Antibody Fv variants against Gar1

The target is Gar1, an H/ACA RNA-protein complex protein from the TACK group: MRKIGRVIHITPSGKALIKAEKAPKIGSTVMNETKKRVGKVFDVFGPTVSPYVEVDVKTVDPESLVNMFLYLPSSHKRIKRSRRKK

The starting Fv has a heavy chain (HC) and a light chain (LC): VH: EVQLVESGGGLVQPGRSLRLSCTASGFTFSDSYMSWVRQAPGKGLEWVAEIRNKLNNYHTEYAESVKGRFTISRDDSKSIVYLQMNSLRTEDTALYYCTRMNRHIDPPLGYIVKNMDVWGKGTTVTVSS VL: DIQMTQSPSSVSASVGDRVTITCRASQSISRDLNWYQQKPGKAPKLLIYAASTLQSGVPSRFSGSGSGTDFTLTISSLQPEDFASYFCQQYLSRSLTFGGGTKVEME

A model of the two together, with the target as the first chain:
Amino acid sequence: MRKIGRVIHITPSGKALIKAEKAPKIGSTVMNETKKRVGKVFDVFGPTVSPYVEVDVKTVDPESLVNMFLYLPSSHKRIKRSRRKK
Amino acid sequence: EVQLVESGGGLVQPGRSLRLSCTASGFTFSDSYMSWVRQAPGKGLEWVAEIRNKLNNYHTEYAESVKGRFTISRDDSKSIVYLQMNSLRTEDTALYYCTRMNRHIDPPLGYIVKNMDVWGKGTTVTVSS
Amino acid sequence: DIQMTQSPSSVSASVGDRVTITCRASQSISRDLNWYQQKPGKAPKLLIYAASTLQSGVPSRFSGSGSGTDFTLTISSLQPEDFASYFCQQYLSRSLTFGGGTKVEME
Repeated sequence: MRKIGRVIHITPSGKALIKAEKAPKIGSTVMNETKKRVGKVFDVFGPTVSPYVEVDVKTVDPESLVNMFLYLPSSHKRIKRSRRKK
Repeated sequence: EVQLVESGGGLVQPGRSLRLSCTASGFTFSDSYMSWVRQAPGKGLEWVAEIRNKLNNYHTEYAESVKGRFTISRDDSKSIVYLQMNSLRTEDTALYYCTRMNRHIDPPLGYIVKNMDVWGKGTTVTVSS
Repeated sequence: DIQMTQSPSSVSASVGDRVTITCRASQSISRDLNWYQQKPGKAPKLLIYAASTLQSGVPSRFSGSGSGTDFTLTISSLQPEDFASYFCQQYLSRSLTFGGGTKVEME
């Protein structure tokens, strides 16, 4: 898992807002510390360094996420295509 | 002064293609999201497509009515956004507006703001036999 | 997709009248709603964003209210330059949608 950042606030529309170090891809799955899905990256905006990340929260009360770190899945966990090339 | 100038409209037959351009000036184009909105004669507004900036890997979104037929793209070095329209239909007949998307957090960090704060004058596309 | 229903589709009014336009979303959109004005032969212009915040340069006779599914644009005392079409637009989803518009015309 790769850390996105800490949820700084929940928007009135129920999206979690994070100040991140790196921009994630829109549509990426977002997980909590126990690797449970909480939603998807909805939007990324602001400065290139430390962008704001908006997460569309699906499976939990969004307010429960305030001050928690959220995470992206590891990009290395699926190498099935590499094994087929052997 | 902030300006958007569309071009490339015209009369085309159904099934043909057309490419619209929108030249931007007076703002940092490379940071902005851009969109296309169309208005059929005597009708309301219909959002068509959006393209985001480099931070978002130029992510695109399309209205269902144009998905698979239209492609939005941009050239940040020239400050131009494009709309490639393929497989045109008579119902694509409209005045096509280029828009700048405004995107920020409204103080005091309560609301995410997203709106079309700059519009061009539009370019007319007529799809007819 | 989130459907936006405006009413009325048109209204005939006189200068000085109070005009109220409503917009209903097919699901809750919180306050993620904009209002645009389009004068005949002109491009649309942003009036109100986040349901109730006036864009810079917009006269105070315009106001917006509502949250959730039901929203209202009010012109407290109609002026000659306010005869135009008005459109609401949601931005909760990435697939943006406009209401069908309301034409405010001189009776």

Antibody residues carry HC or LC, and unprefixed residues belong to Gar1. Numbering runs sequentially along each chain. The site spans several Gar1 strands and their loops, where the nonpolar Leu17, Val44 and Phe45 lie near the acidic Asp43 and Glu54. HC CDR3 covers Phe45, HC CDR2 reaches Ile26, and the LC meets Ser13 and Phe42. Every structure and outcome here is computed, and no binding has been measured.

1. HC Ile105Phe, in CDR3, ranks higher than the start and is carried forward. The ring keeps isoleucine's contacts with Leu17, Phe45 and Tyr52 and also reaches His9. Broader coverage of this largely aromatic patch probably outweighs the hydrogen bond lost between LC Ser30 and the Ser13 backbone.

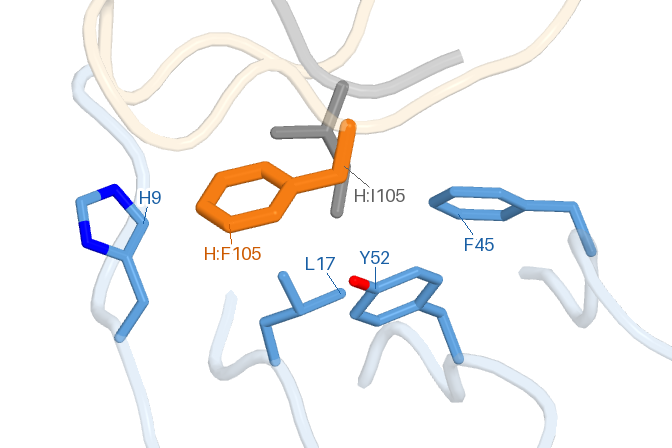
HC Ile105Phe is shown with the old side chain gray, the new one orange, and Gar1 His9, Leu17, Phe45 and Tyr52 blue. The close-ups each come from a single predicted structure, whose polar contacts are dashed; a bond that most other predictions lack is treated as absent in the text.

2. HC Arg52Gly in CDR2 with LC Ser93Trp in CDR3 gives a large predicted loss. The arginine lies against Ile26 and pairs with Asp43, while the serine only grazes Phe42. The variant cannot be placed reliably on Gar1, so lost arginine contacts and crowding by tryptophan are only possible causes.

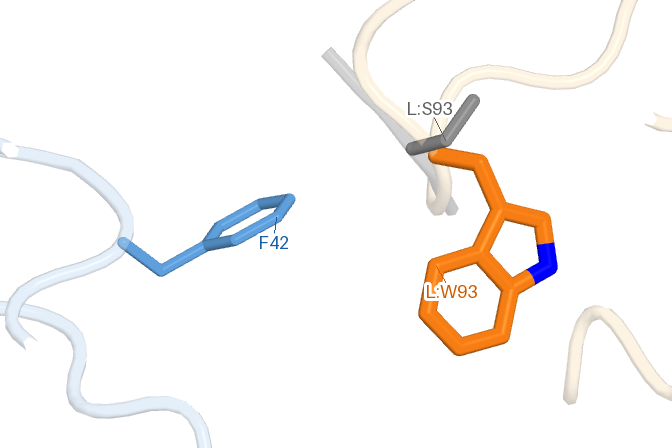
LC Ser93Trp is overlaid on the earlier design's pose beside Phe42.

3. HC Lys114Asn, in CDR3, is expected to make a weaker binder. Lysine forms salt bridges with Asp43 and Glu54, whereas the shorter, neutral asparagine makes no lasting contact. HC Arg103 picks up a bridge to Glu54 but leaves Phe45. Removing positive charge near the acidic pair is a likely cost.

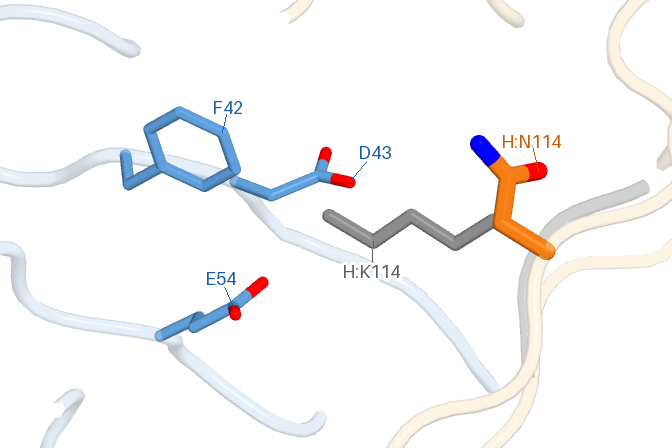
HC Lys114Asn appears with Phe42, Asp43 and Glu54.

4. HC His104Leu with LC Ser93Ile, one in each CDR3, scores far below the best design so far. The original residues only brush Phe45 and Phe42, respectively, and the variant has no dependable binding pose. Such light contacts do not explain the drop.

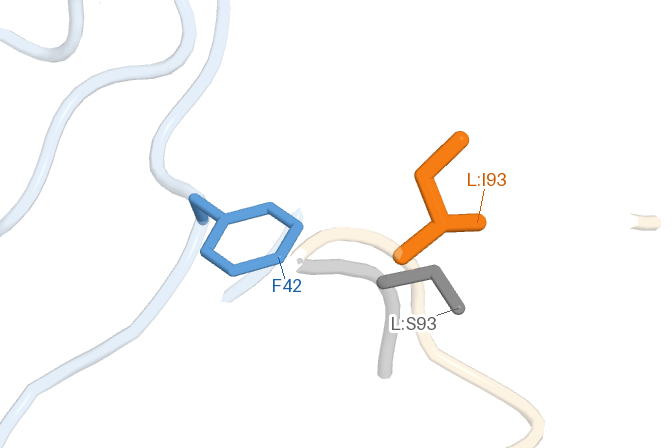
LC Ser93Ile is superimposed on the earlier design's pose near Phe42.

5. LC Arg94His, in CDR3, leaves the ranking about unchanged and is not kept. Both residues rest on Phe42 and hydrogen-bond to its backbone, which suggests that arginine's length and charge are dispensable here.

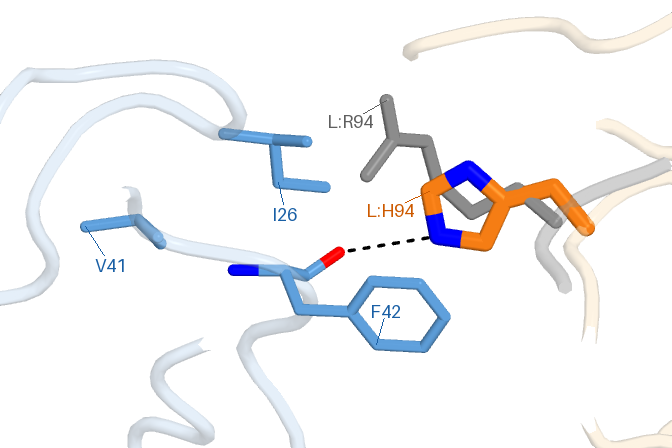
LC Arg94His is drawn with Ile26, Val41 and Phe42.

6. HC Asn56Gly in CDR2 with HC Ile112Thr in CDR3 brings a predicted gain, and both mutations stay. Glycine gives up asparagine's packing and backbone hydrogen bond at Val44 and scarcely reaches Ile26. Threonine loses Thr11 but remains against Phe45 and Glu54, adding a hydrogen bond to the latter. HC Arg103 gains a salt bridge to Glu54 as HC Lys114 loses its bridges to both acids. A hydroxyl plausibly suits this acidic neighbor, though neither mutation is tested alone.

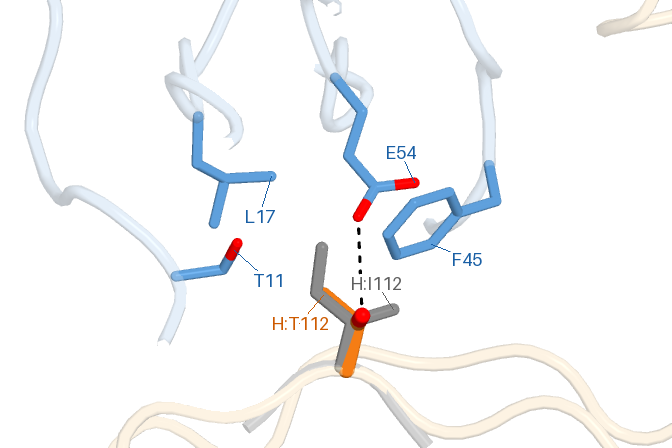
HC Ile112Thr sits among Thr11, Leu17, Phe45 and Glu54.

7. HC Leu55Tyr in CDR2 with LC Ser93Gly ranks far lower. Leucine nestles against Ala23, Val44, Phe45 and Pro51, but tyrosine meets only Thr48. Glycine, like serine, hardly touches Phe42. The ring may be too large for leucine's niche, or glycine may loosen the LC loop.

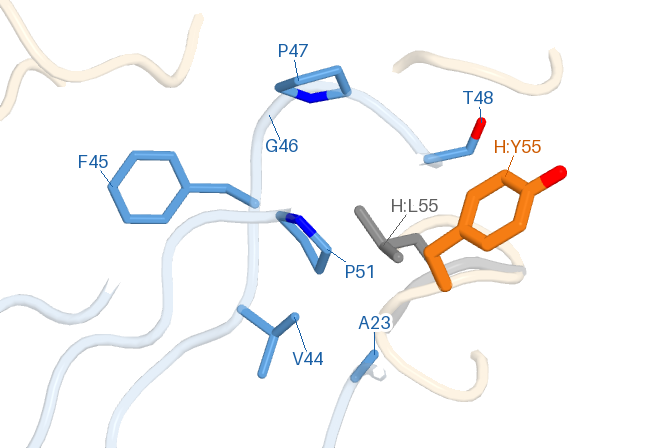
HC Leu55Tyr is shown with Ala23, Val44, Phe45, Thr48 and Pro51.

8. HC Arg103Tyr with HC Gly110Glu, both in CDR3, is a predicted loss. Tyrosine still contacts Asp43 and Phe45, but a hydrogen bond to Asp43 replaces the salt bridges to both acids. The backbone hydrogen bond from HC position 110 to His9 survives. Both mutations make the loop more negative, which may suit the acidic site poorly.

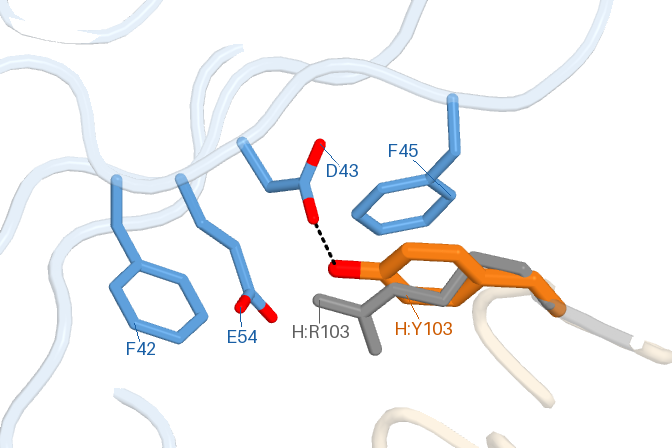
HC Arg103Tyr appears beside Phe42, Asp43, Phe45 and Glu54.

9. With HC Gly56Trp and HC His104Phe, the Fv is expected to be a much weaker binder. Tryptophan spreads over Ala23, Val44, Phe45, Gly46 and Pro51, while phenylalanine only skims Phe45, as histidine does. Meanwhile HC Tyr33 and HC Leu55 lose their contacts with Val44, and HC Arg52 leaves Ile26. The bulky indole may win its contacts by displacing its neighbors.

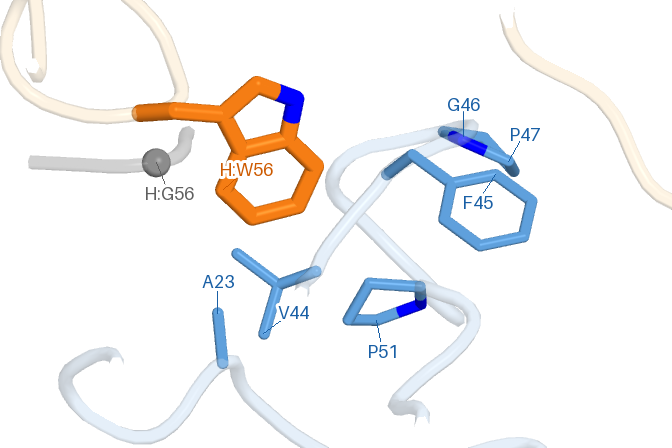
HC Gly56Trp is drawn with Ala23, Val44, Phe45, Gly46 and Pro51.

10. HC Tyr33Arg in CDR1 with HC Leu55Val scores above the best design so far and replaces it. Arginine retains the hydrogen bond to the Val44 backbone and adds a salt bridge to Asp43. Valine keeps Phe45 and Pro51 but releases Ala23 and Val44. The new charge pair is a plausible contributor, although its effect cannot be separated from valine's.

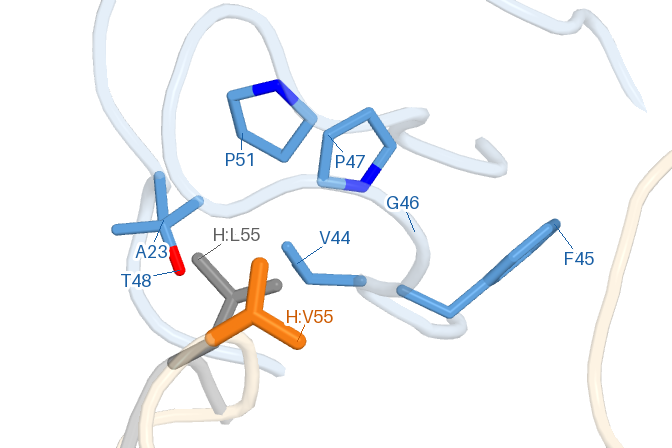
HC Leu55Val is pictured with Ala23, Val44, Phe45 and Pro51.

11. HC Tyr111Leu in CDR3 with LC Arg31Tyr in CDR1 ranks higher, and both are carried forward. Leucine preserves the contact with Pro12, and the new LC tyrosine joins it there, where arginine has no stable contact. LC Ser30 loses a hydrogen bond to the Ser13 backbone. Aromatic rings pack well against proline, so enclosing Pro12 from both chains may explain the pair's advantage.

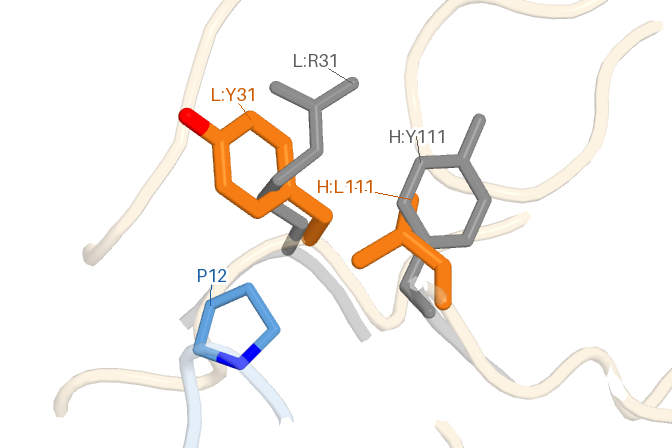
HC Tyr111Leu and LC Arg31Tyr are shown with Pro12.

12. HC Arg52Lys scores about level with the best design so far, so arginine stays. Lysine still lies against Ile26 but lacks the Asp43 salt bridge. That bridge seems expendable in this design, perhaps because HC Arg33 and HC Arg103 also pair with Asp43.

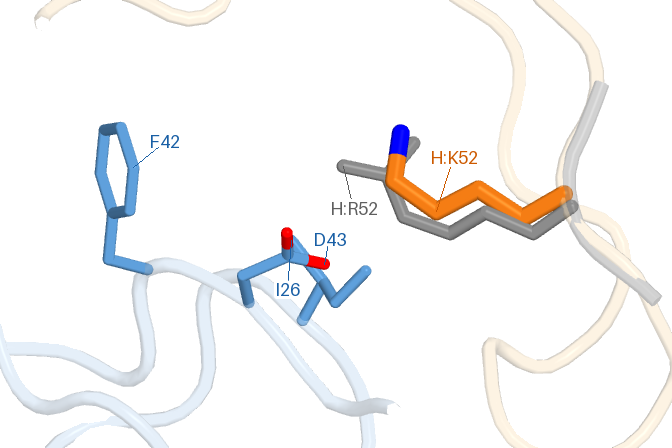
HC Arg52Lys appears with Ile26, Phe42 and Asp43.

13. HC Phe105Ile with HC Leu111Tyr, restoring two starting residues, gives a large predicted loss. Isoleucine keeps Leu17 and Tyr52 but touches Phe45 instead of His9, while either residue at HC position 111 meets Pro12. This agrees with the preference for phenylalanine in round 1, though the tyrosine may share the cost.

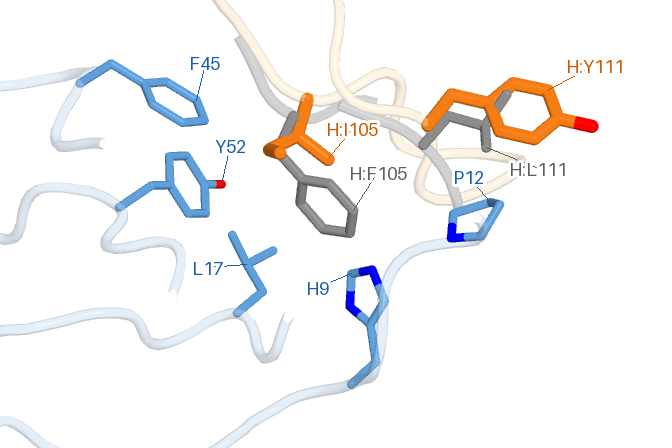
HC Phe105Ile and HC Leu111Tyr are drawn with His9, Pro12, Leu17, Phe45 and Tyr52.

14. HC Gly56Leu makes little predicted difference and is not adopted. Leucine adds packing against Ile26 and Val44, but HC Arg52 leaves Ile26 and HC Val55 leaves Phe45. The hydrogen bond to the Val44 backbone passes from HC Arg33 to HC Arg52. These gains and losses appear to cancel.

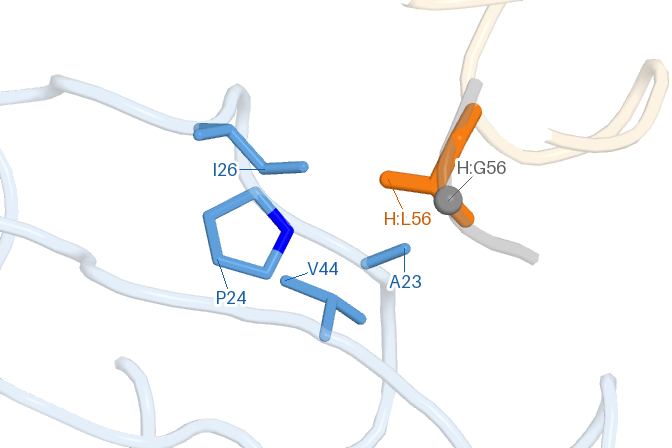
HC Gly56Leu is shown near Ala23, Pro24, Ile26 and Val44.

15. HC Val55Asn with LC Ser30His in CDR1 ranks lower. Asparagine keeps Thr48 but exchanges packing on Phe45 and Pro51 for hydrogen bonds to the backbones of Gly46 and Pro47. Histidine adds Pro12 to serine's contact with Ser13. The new hydrogen bonds may not repay the lost nonpolar contact, although histidine could also be responsible.

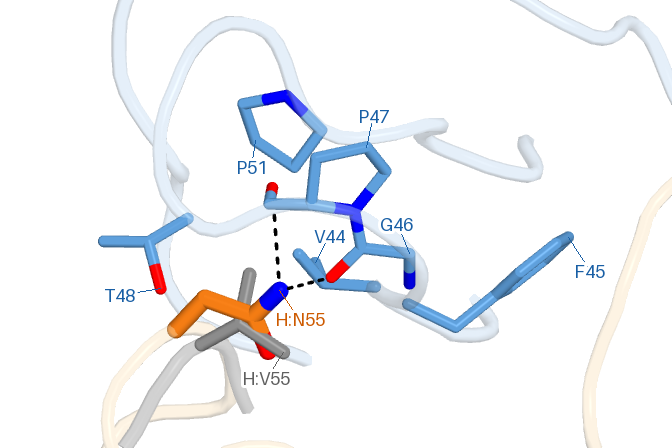
HC Val55Asn appears with Phe45, Gly46, Pro47, Thr48 and Pro51.

16. HC Arg103Val with LC Ser30Trp roughly ties with the best design so far, and neither is kept. Valine holds Phe45 but forfeits the salt bridges to Asp43 and Glu54, which HC Lys114 takes over. Tryptophan covers Pro12 as well as Ser13. The substitute bridges, the added packing or both may offset the missing arginine.

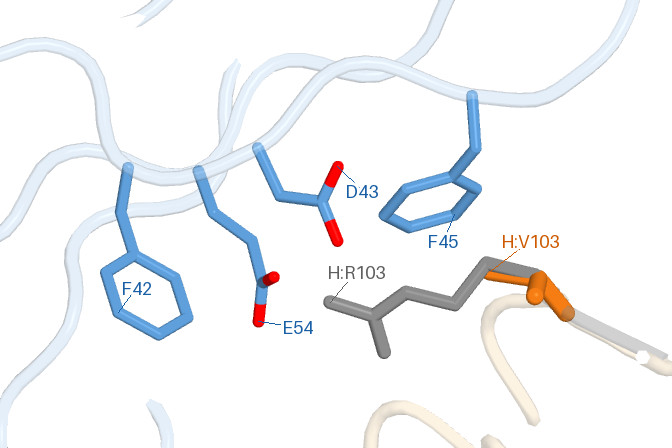
HC Arg103Val is pictured with Phe42, Asp43, Phe45 and Glu54.

The best design overall comes from round 11: VH: EVQLVESGGGLVQPGRSLRLSCTASGFTFSDSRMSWVRQAPGKGLEWVAEIRNKVGNYHTEYAESVKGRFTISRDDSKSIVYLQMNSLRTEDTALYYCTRMNRHFDPPLGLTVKNMDVWGKGTTVTVSS VL: DIQMTQSPSSVSASVGDRVTITCRASQSISYDLNWYQQKPGKAPKLLIYAASTLQSGVPSRFSGSGSGTDFTLTISSLQPEDFASYFCQQYLSRSLTFGGGTKVEME

It carries HC Tyr33Arg, HC Leu55Val, HC Asn56Gly, HC Ile105Phe, HC Tyr111Leu, HC Ile112Thr and LC Arg31Tyr. Its interface is modelled with confidence, and it is expected to be a much stronger binder than the start.

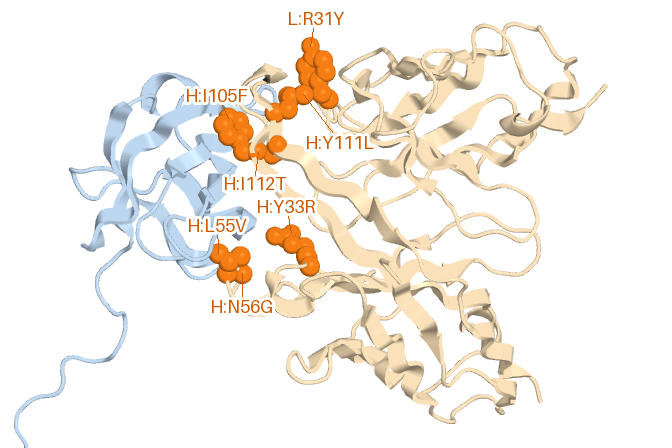
The final complex shows Gar1 in pale blue and the Fv in pale orange, with side chains that differ from the start as orange spheres.

The predictions favor positive charge facing Asp43 and Glu54, with nonpolar packing around it. HC Arg33, HC Arg52 and HC Arg103 supply the salt bridges, and HC Thr112 offers Glu54 a hydrogen bond. Individual bridges seem exchangeable, but lysine is preferred to asparagine at HC position 114. The best-supported packing choice is phenylalanine at HC position 105, against His9, Leu17 and Tyr52. Paired mutations also point to a compact nonpolar residue at HC position 55, and to HC Leu111 with LC Tyr31 around Pro12. At LC position 94, arginine or histidine serves against Phe42.

The predictions disfavor a more negative HC CDR3, tyrosine or asparagine at HC position 55, tryptophan at HC position 56, and glycine at HC position 52. Every variant that alters HC His104 or LC Ser93 also ranks far lower, despite their faint contacts. Apart from HC Lys114Asn, these warnings rest on paired mutations, so they apply most firmly to the combinations tried.